The target is a tautomerase cis-CaaD-like domain-containing protein.

Target sequence: MPFYQVFHSIDLSPSQKDSLARIITDAHTAATGALRLFVNVEFYHNTNPFQYIGGLRRPNNKLIGWVRPRGEAGEHLMKEVAKEIQEGWDNTVGSVGEKELSALWINDTMLTGVKFGAILPRAFEDQAWFEEHKAEFQERARKGDELFSEAIQGNIINRSS

Starting minibinder: MTEEEKKERERKRLLKVAKKSAENFAYFAEQLEKNGGKGEEEALAQMGVLAFQFPQAVEALKKL

A model of the two together, with the target as the first chain:
Amino acid sequence: MPFYQVFHSIDLSPSQKDSLARIITDAHTAATGALRLFVNVEFYHNTNPFQYIGGLRRPNNKLIGWVRPRGEAGEHLMKEVAKEIQEGWDNTVGSVGEKELSALWINDTMLTGVKFGAILPRAFEDQAWFEEHKAEFQERARKGDELFSEAIQGNIINRSS
Amino acid sequence: MTEEEKKERERKRLLKVAKKSAENFAYFAEQLEKNGGKGEEEALAQMGVLAFQFPQAVEALKKL
Repeated sequence: MPFYQVFHSIDLSPSQKDSLARIITDAHTAATGALRLFVNVEFYHNTNPFQYIGGLRRPNNKLIGWVRPRGEAGEHLMKEVAKEIQEGWDNTVGSVGEKELSALWINDTMLTGVKFGAILPRAFEDQAWFEEHKAEFQERARKGDELFSEAIQGNIINRSS
Repeated sequence: MTEEEKKERERKRLLKVAKKSAENFAYFAEQLEKNGGKGEEEALAQMGVLAFQFPQAVEALKKL
């Protein structure tokens, strides 16, 4: 279950946030094959002026990712994801001055978790996990939950069903 | 967003999935040749994920 936290000092429009969330989700899932419904993105507008880089007071923008471990394969994949996220930020927000994304970290120490009441699979096991819980996800989709309607339609396995 | 714009966005996403799947599959195949078994389990596991994902992305593009 990847969790991406965007801490930003500058003001971001709802449209910019929507675009960044989509860019992050697309980058992570295209690289890893993780389920889109696993990807969480949250924005934290930090108006606190007491932010520091190198000991100097400098309000800034930063992004922290938390992902499941994939060993050495994970390092390669996350470098590509980080590069895509950086490019997406630069194109959506900007790369100069207060608009710059000062730092992007991805941590692979997410040992385990729970998603919608189910224990998360290990990395590489998402498709089997989805099939195991598919009936519950289909029921939520039938009840009108757009997230699960999108998950059923957007999950490549489900299109063949 | 219009239905045409939604389809165009989804097309771009699926093309990225297909491209990244192929690129990373080849990358890990090359690493297996070079690394004498280090990280082999994770590389093979990820290649399996990508091999599953790639044809599904192509099939989804055909239906779009």

All structures and binding outcomes here are computational predictions, and none has been measured.

## Variant 1: Q53S

Q53S against the parent sequence (the best design so far) is a tie in predicted binding. In the binder's second helix, Q53 hydrogen-bonds to the backbone of target A30, whereas the shorter serine only grazes target G33. That bond appears dispensable, but the parent sequence stays.

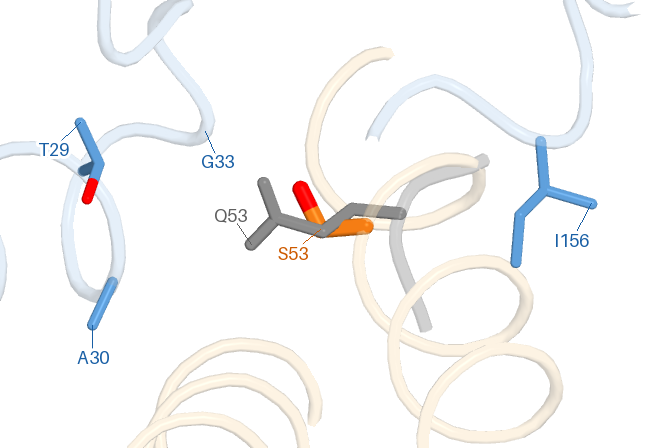
Q53S near target A30 and G33, with the old side chain gray, the new one orange and target residues blue. Throughout, dashed lines are the polar contacts of just the one model drawn; the discussion ignores those that don't recur across predictions.

## Variant 2: Y27S and A43D

Predicted affinity for the Y27S/A43D variant falls sharply, and the binder cannot be placed reliably. Serine removes the first-helix ring that rests on target H76, while aspartate puts an acid near target E72. Lost packing or charge repulsion could be responsible.

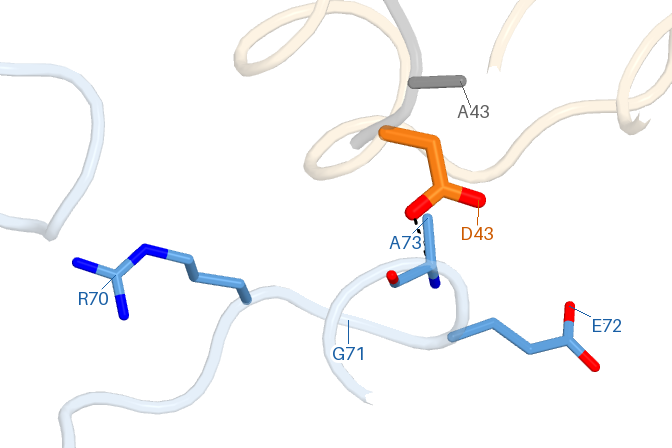
A43D beside target R70, G71, E72 and A73.

## Variant 3: R13K and F28Y

R13K with F28Y is expected to weaken binding. Lysine loses the arginine's packing against target D26 and R36 while keeping a positive charge near R36. Tyrosine gains a hydrogen bond to the backbone of target A73 but loses contact with H76. Both first-helix mutations give up packing, so either may be costly.

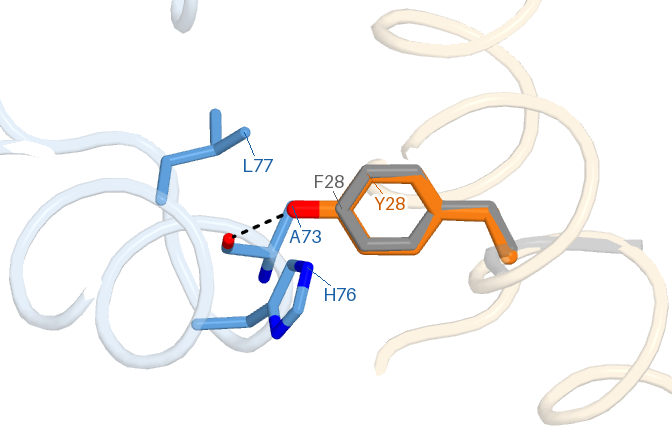
F28Y among target A73, H76 and L77.

## Variant 4: K16E and Q46L

With K16E and Q46L, modelled binding is much worse than for the parent sequence, and no dependable binding position emerges. Glutamate replaces the lysine that pairs with target E84, probably turning attraction into repulsion. Leucine cannot reproduce the glutamine's hydrogen bond to the backbone of target T32.

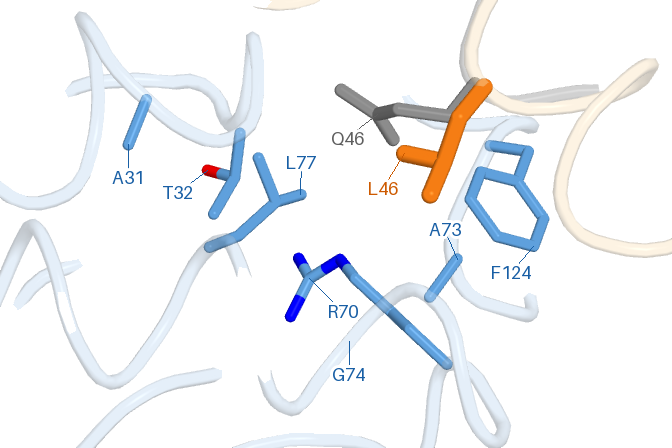
Q46L surrounded by target T32, A73, L77 and F124.

## Variant 5: R9Q and E10V

The R9Q/E10V variant matches the parent sequence in predicted affinity and is not kept. Glutamine still lies against target R22, without the arginine's like charge, and valine drops a faint contact with target R159. Easing that repulsion brings no evident benefit in this pair.

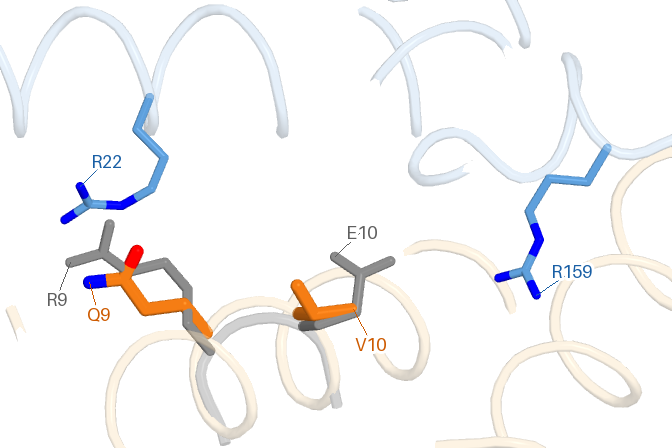
R9Q and E10V with target R22 and R159.

## Variant 6: K20R and K63F

K20R with K63F is binding-neutral in the prediction, so neither is retained. Arginine keeps the lysine's contact with target A30 and forms salt bridges with target E80 and E84. Near the binder's end, phenylalanine loses a glancing contact with target R159. Extra salt bridges need not improve a design.

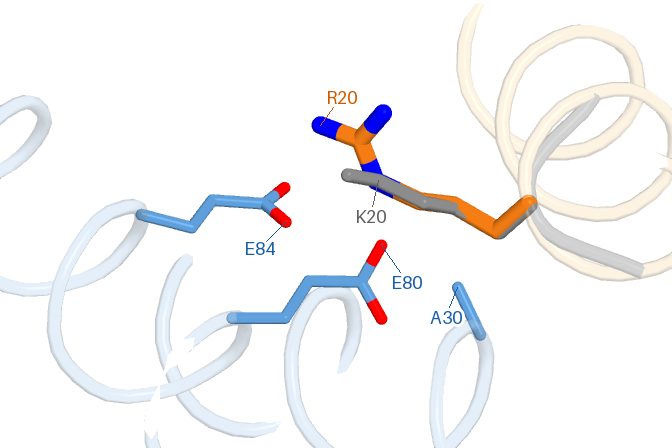
K20R near target A30, E80 and E84.

## Variant 7: R13Y and V17T

Between R13Y/V17T and the parent sequence, the predicted advantage goes to the variant, and both mutations carry forward. Tyrosine preserves packing against target D26 and R36, removes the like charge beside R36 and hydrogen-bonds to T29. Threonine rests on target A30 just as valine does, and binder L14 now reaches target I156. The contacts suggest tyrosine matters more, though it is not tested alone.

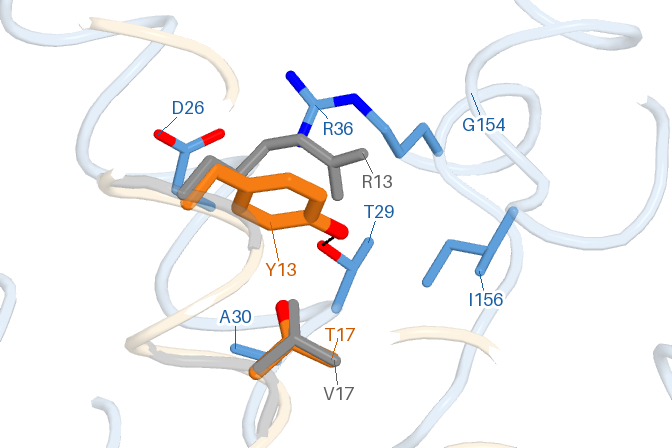
R13Y and V17T facing target D26, T29, A30 and R36.

## Variant 8: R9D and Y27T

Predicted affinity for the R9D/Y27T variant goes down. Aspartate stays against target R22 but forms no salt bridge. Threonine still touches target H76, although it offers less surface than tyrosine. Together with variant 2, this hints that the ring at binder position 27 is useful.

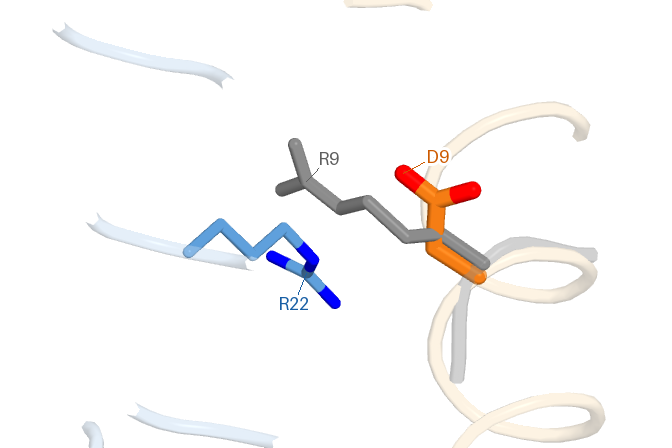
R9D next to target R22.

## Variant 9: A45M and F52K

A45M with F52K should strengthen binding, according to the model, and this pair joins the parent sequence. Both lie in the second helix. Like alanine, methionine contacts target F124, but its long, flexible side chain may cover the ring better. Lysine gives up the phenylalanine's packing against target Q127 and I157 and only brushes Q127, so the contacts do not explain any benefit there.

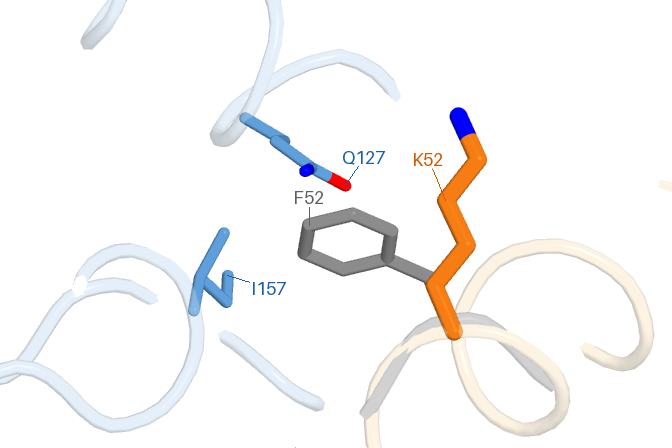
F52K near target Q127 and I157.

## Variant 10: K16M and E42R

With K16M and E42R, computed binding is worse than for the parent sequence. Methionine packs against target A27, A30 and E84 but forfeits the salt bridge to E84. Arginine keeps the glutamate's contacts with target R70 and F124, loses G71 and brings positive charge toward R70. Either change in charge could explain the decline.

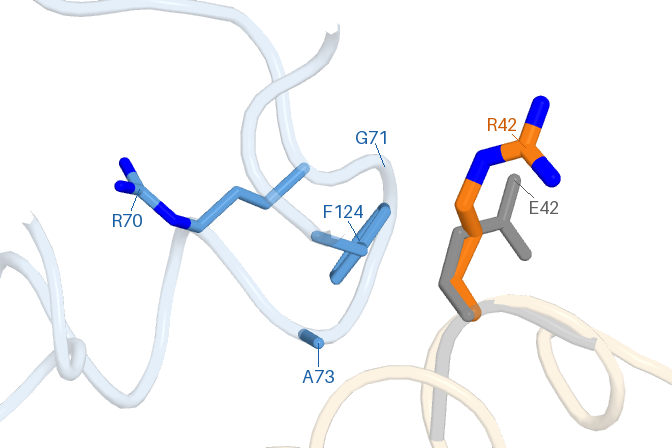
E42R beside target R70, G71 and F124.

## Variant 11: G36P and A43K

The G36P/A43K variant gains predicted affinity and becomes the parent sequence. Neither glycine nor proline at binder position 36 makes lasting target contact, though proline may stiffen the loop between the helices. Lysine only skims target E72 and A73, but its charge could suit E72. Binder Q46 gains contact with A73, while binder K38 loses its salt bridge to E72 and binder F28 leaves H76, so the cause is unclear.

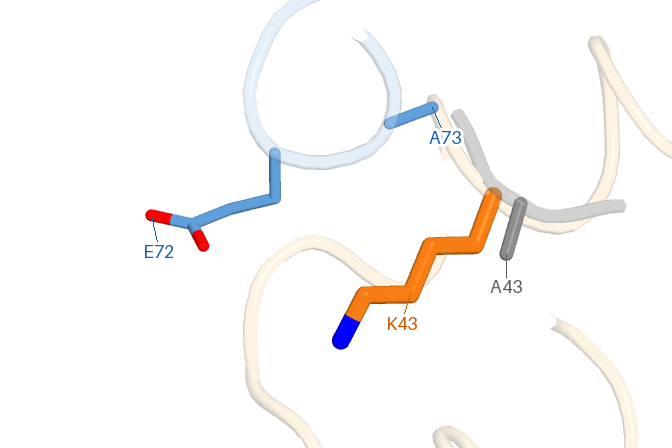
A43K near target E72 and A73.

## Variant 12: Y13R and E42D

Y13R with E42D is a predicted loss for binding. Restoring arginine removes the hydrogen bond to target T29 and returns a like charge beside target R36. Aspartate hydrogen-bonds to the backbone of target E72 but no longer reaches R70 or F124, suggesting that the glutamate's length matters as well as its charge.

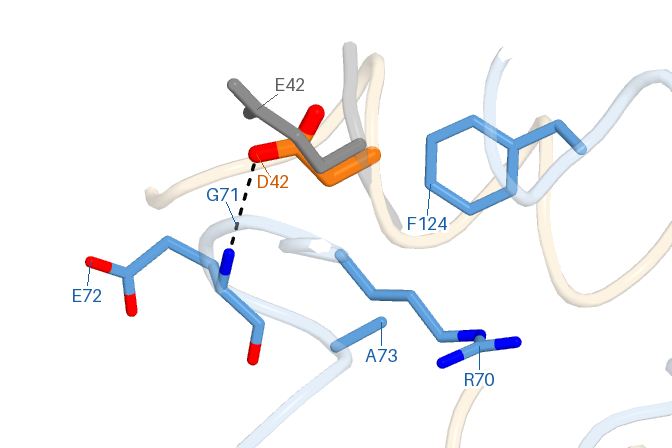
E42D with target R70, G71, E72 and F124.

## Variant 13: V49L and K52L

Comparing V49L/K52L with the parent sequence gives a large predicted advantage to the parent. Leucine at 49 loses the valine's packing against target F124 and only grazes T32, A123 and Q127. Leucine at 52 makes no lasting contact, and binder Q56 loses its hydrogen bond to target Q127. The larger residue at 49 may fit poorly.

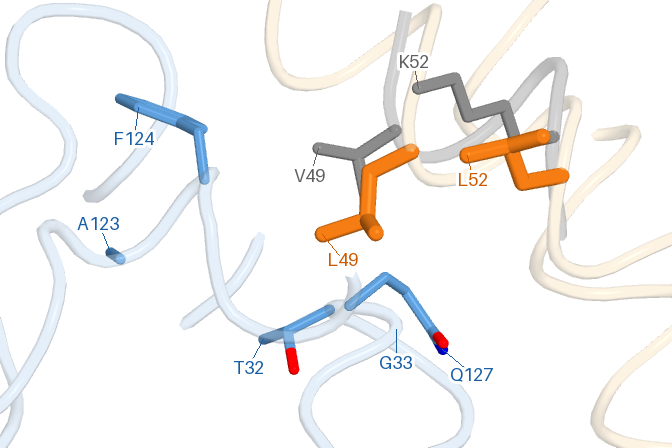
V49L and K52L near target T32, A123, F124 and Q127.

## Variant 14: Y13R and M45A

Predicted affinity for the Y13R/M45A variant drops. Arginine again trades the hydrogen bond to target T29 for a like charge near target R36. Alanine still touches target F124, with less surface to offer. The result fits a preference for binder Y13 and M45 without separating their contributions.

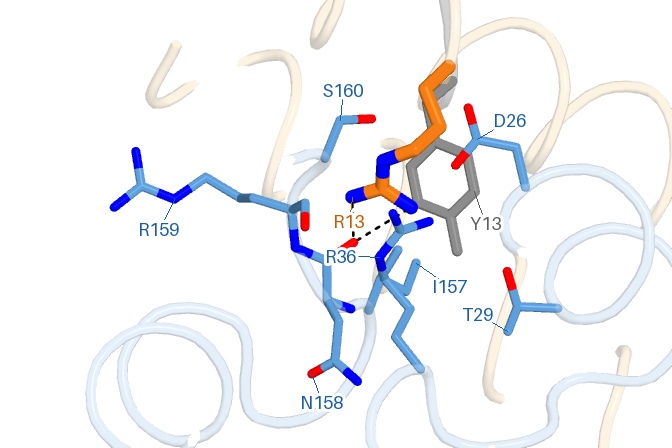
Y13R facing target D26, T29 and R36.

## Variant 15: K43T and V49F

K43T with V49F is expected to weaken binding greatly. Threonine removes the positive charge near target E72. Phenylalanine lies against target T32 and G33 instead of F124, while binder T17 and K20 both lose target A30. As in variant 13, extra bulk at 49 may disturb how the helices sit.

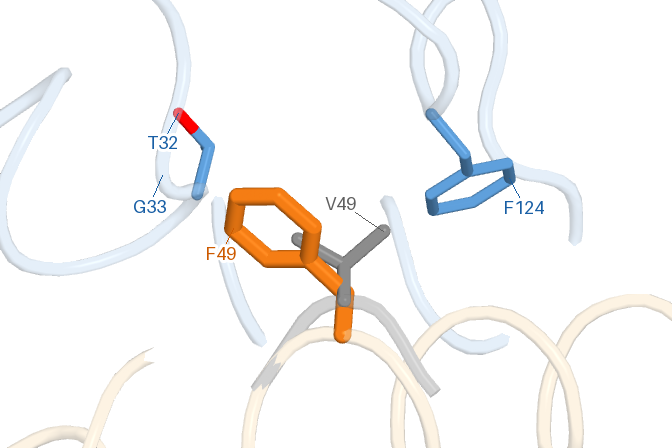
V49F among target T32, G33 and F124.

## Variant 16: K20I

With K20I alone, modelled binding is worse than for the parent sequence. Isoleucine keeps contact with target A30 and adds A31, but cannot make the salt bridge that lysine now forms with target E80. Since arginine is tolerated in variant 6, positive charge seems more valuable here than added hydrophobic contact.

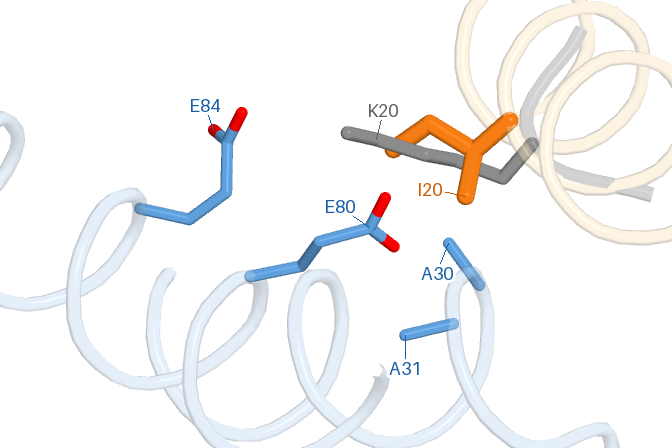
K20I near target A30, A31, E80 and E84.

## Variant 17: G39D and M45I

The G39D/M45I variant suffers a large loss of predicted affinity. Aspartate in the binder's loop presses a like charge against target E72, which glycine merely brushes. Branched isoleucine retains contact with target F124, but binder E42 loses R70, G71 and F124. New salt bridges from binder K38 and K43 to E72 apparently cannot compensate.

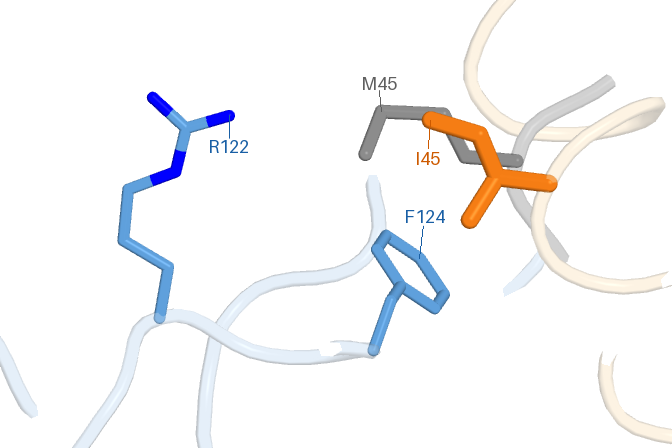
M45I beside target R122 and F124.

## Variant 18: Q56A

Q56A is a predicted gain for binding and is kept. Glutamine hydrogen-bonds to target Q127 and lies against I156 and S160. Alanine gives up that bond and packs against both I156 and I157, while binder K52 also gains contact with I157. A small nonpolar side chain probably lets the second helix settle against these isoleucines.

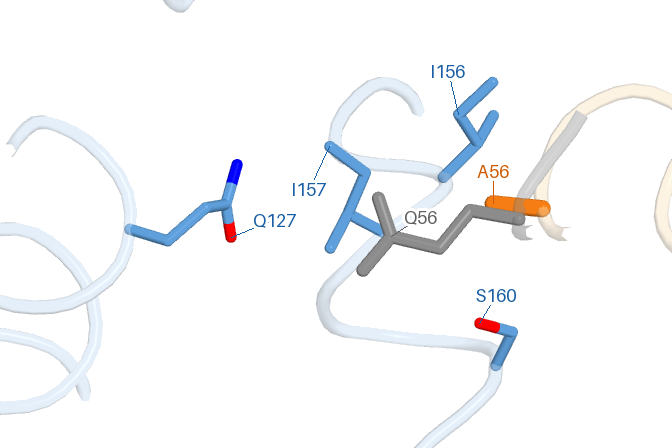
Q56A with target Q127, I156, I157 and S160.

## What the target wants

The best design overall is variant 18, which carries R13Y, V17T, G36P, A43K, A45M, F52K and Q56A. It has a confidently modelled interface and much better predicted binding than the starting minibinder.

Final sequence: MTEEEKKERERKYLLKTAKKSAENFAYFAEQLEKNPGKGEEEKLMQMGVLAKQFPAAVEALKKL

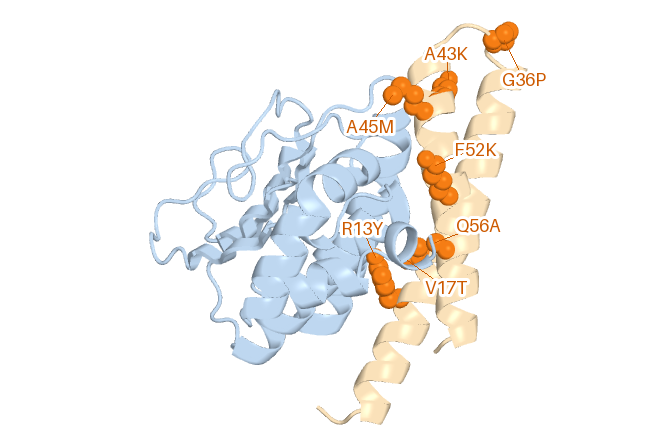
The final complex, with the target pale blue, the binder pale orange and side chains that differ from the start as orange spheres.

On the binder's first helix, the predictions favor tyrosine at 13 against target D26, T29 and R36, and positive side chains at 16 and 20 toward target E80 and E84. They also favor retaining the rings of binder Y27 and F28 against target H76, A73 and L77. Binder N24, never varied, hydrogen-bonds to target H76 and E80.

On the second helix, they favor surrounding target F124 with glutamate at 42, flexible methionine at 45, compact valine at 49 and glutamine at 46, which also bonds to the backbone of target T32. Alanine suits position 56, against target I156 and I157. Lysines at 43 and 52 and proline at 36 accompany predicted gains, with less certain roles.

The predictions argue against bulk at binder position 49, new acids near target E72 or E84, positive charge near target R36 or R70, and trading salt bridges at 16 or 20 for hydrophobic contact. Only Q53S, K20I and Q56A are tested singly, so the other preferences are inferred from paired mutations and modelled contacts.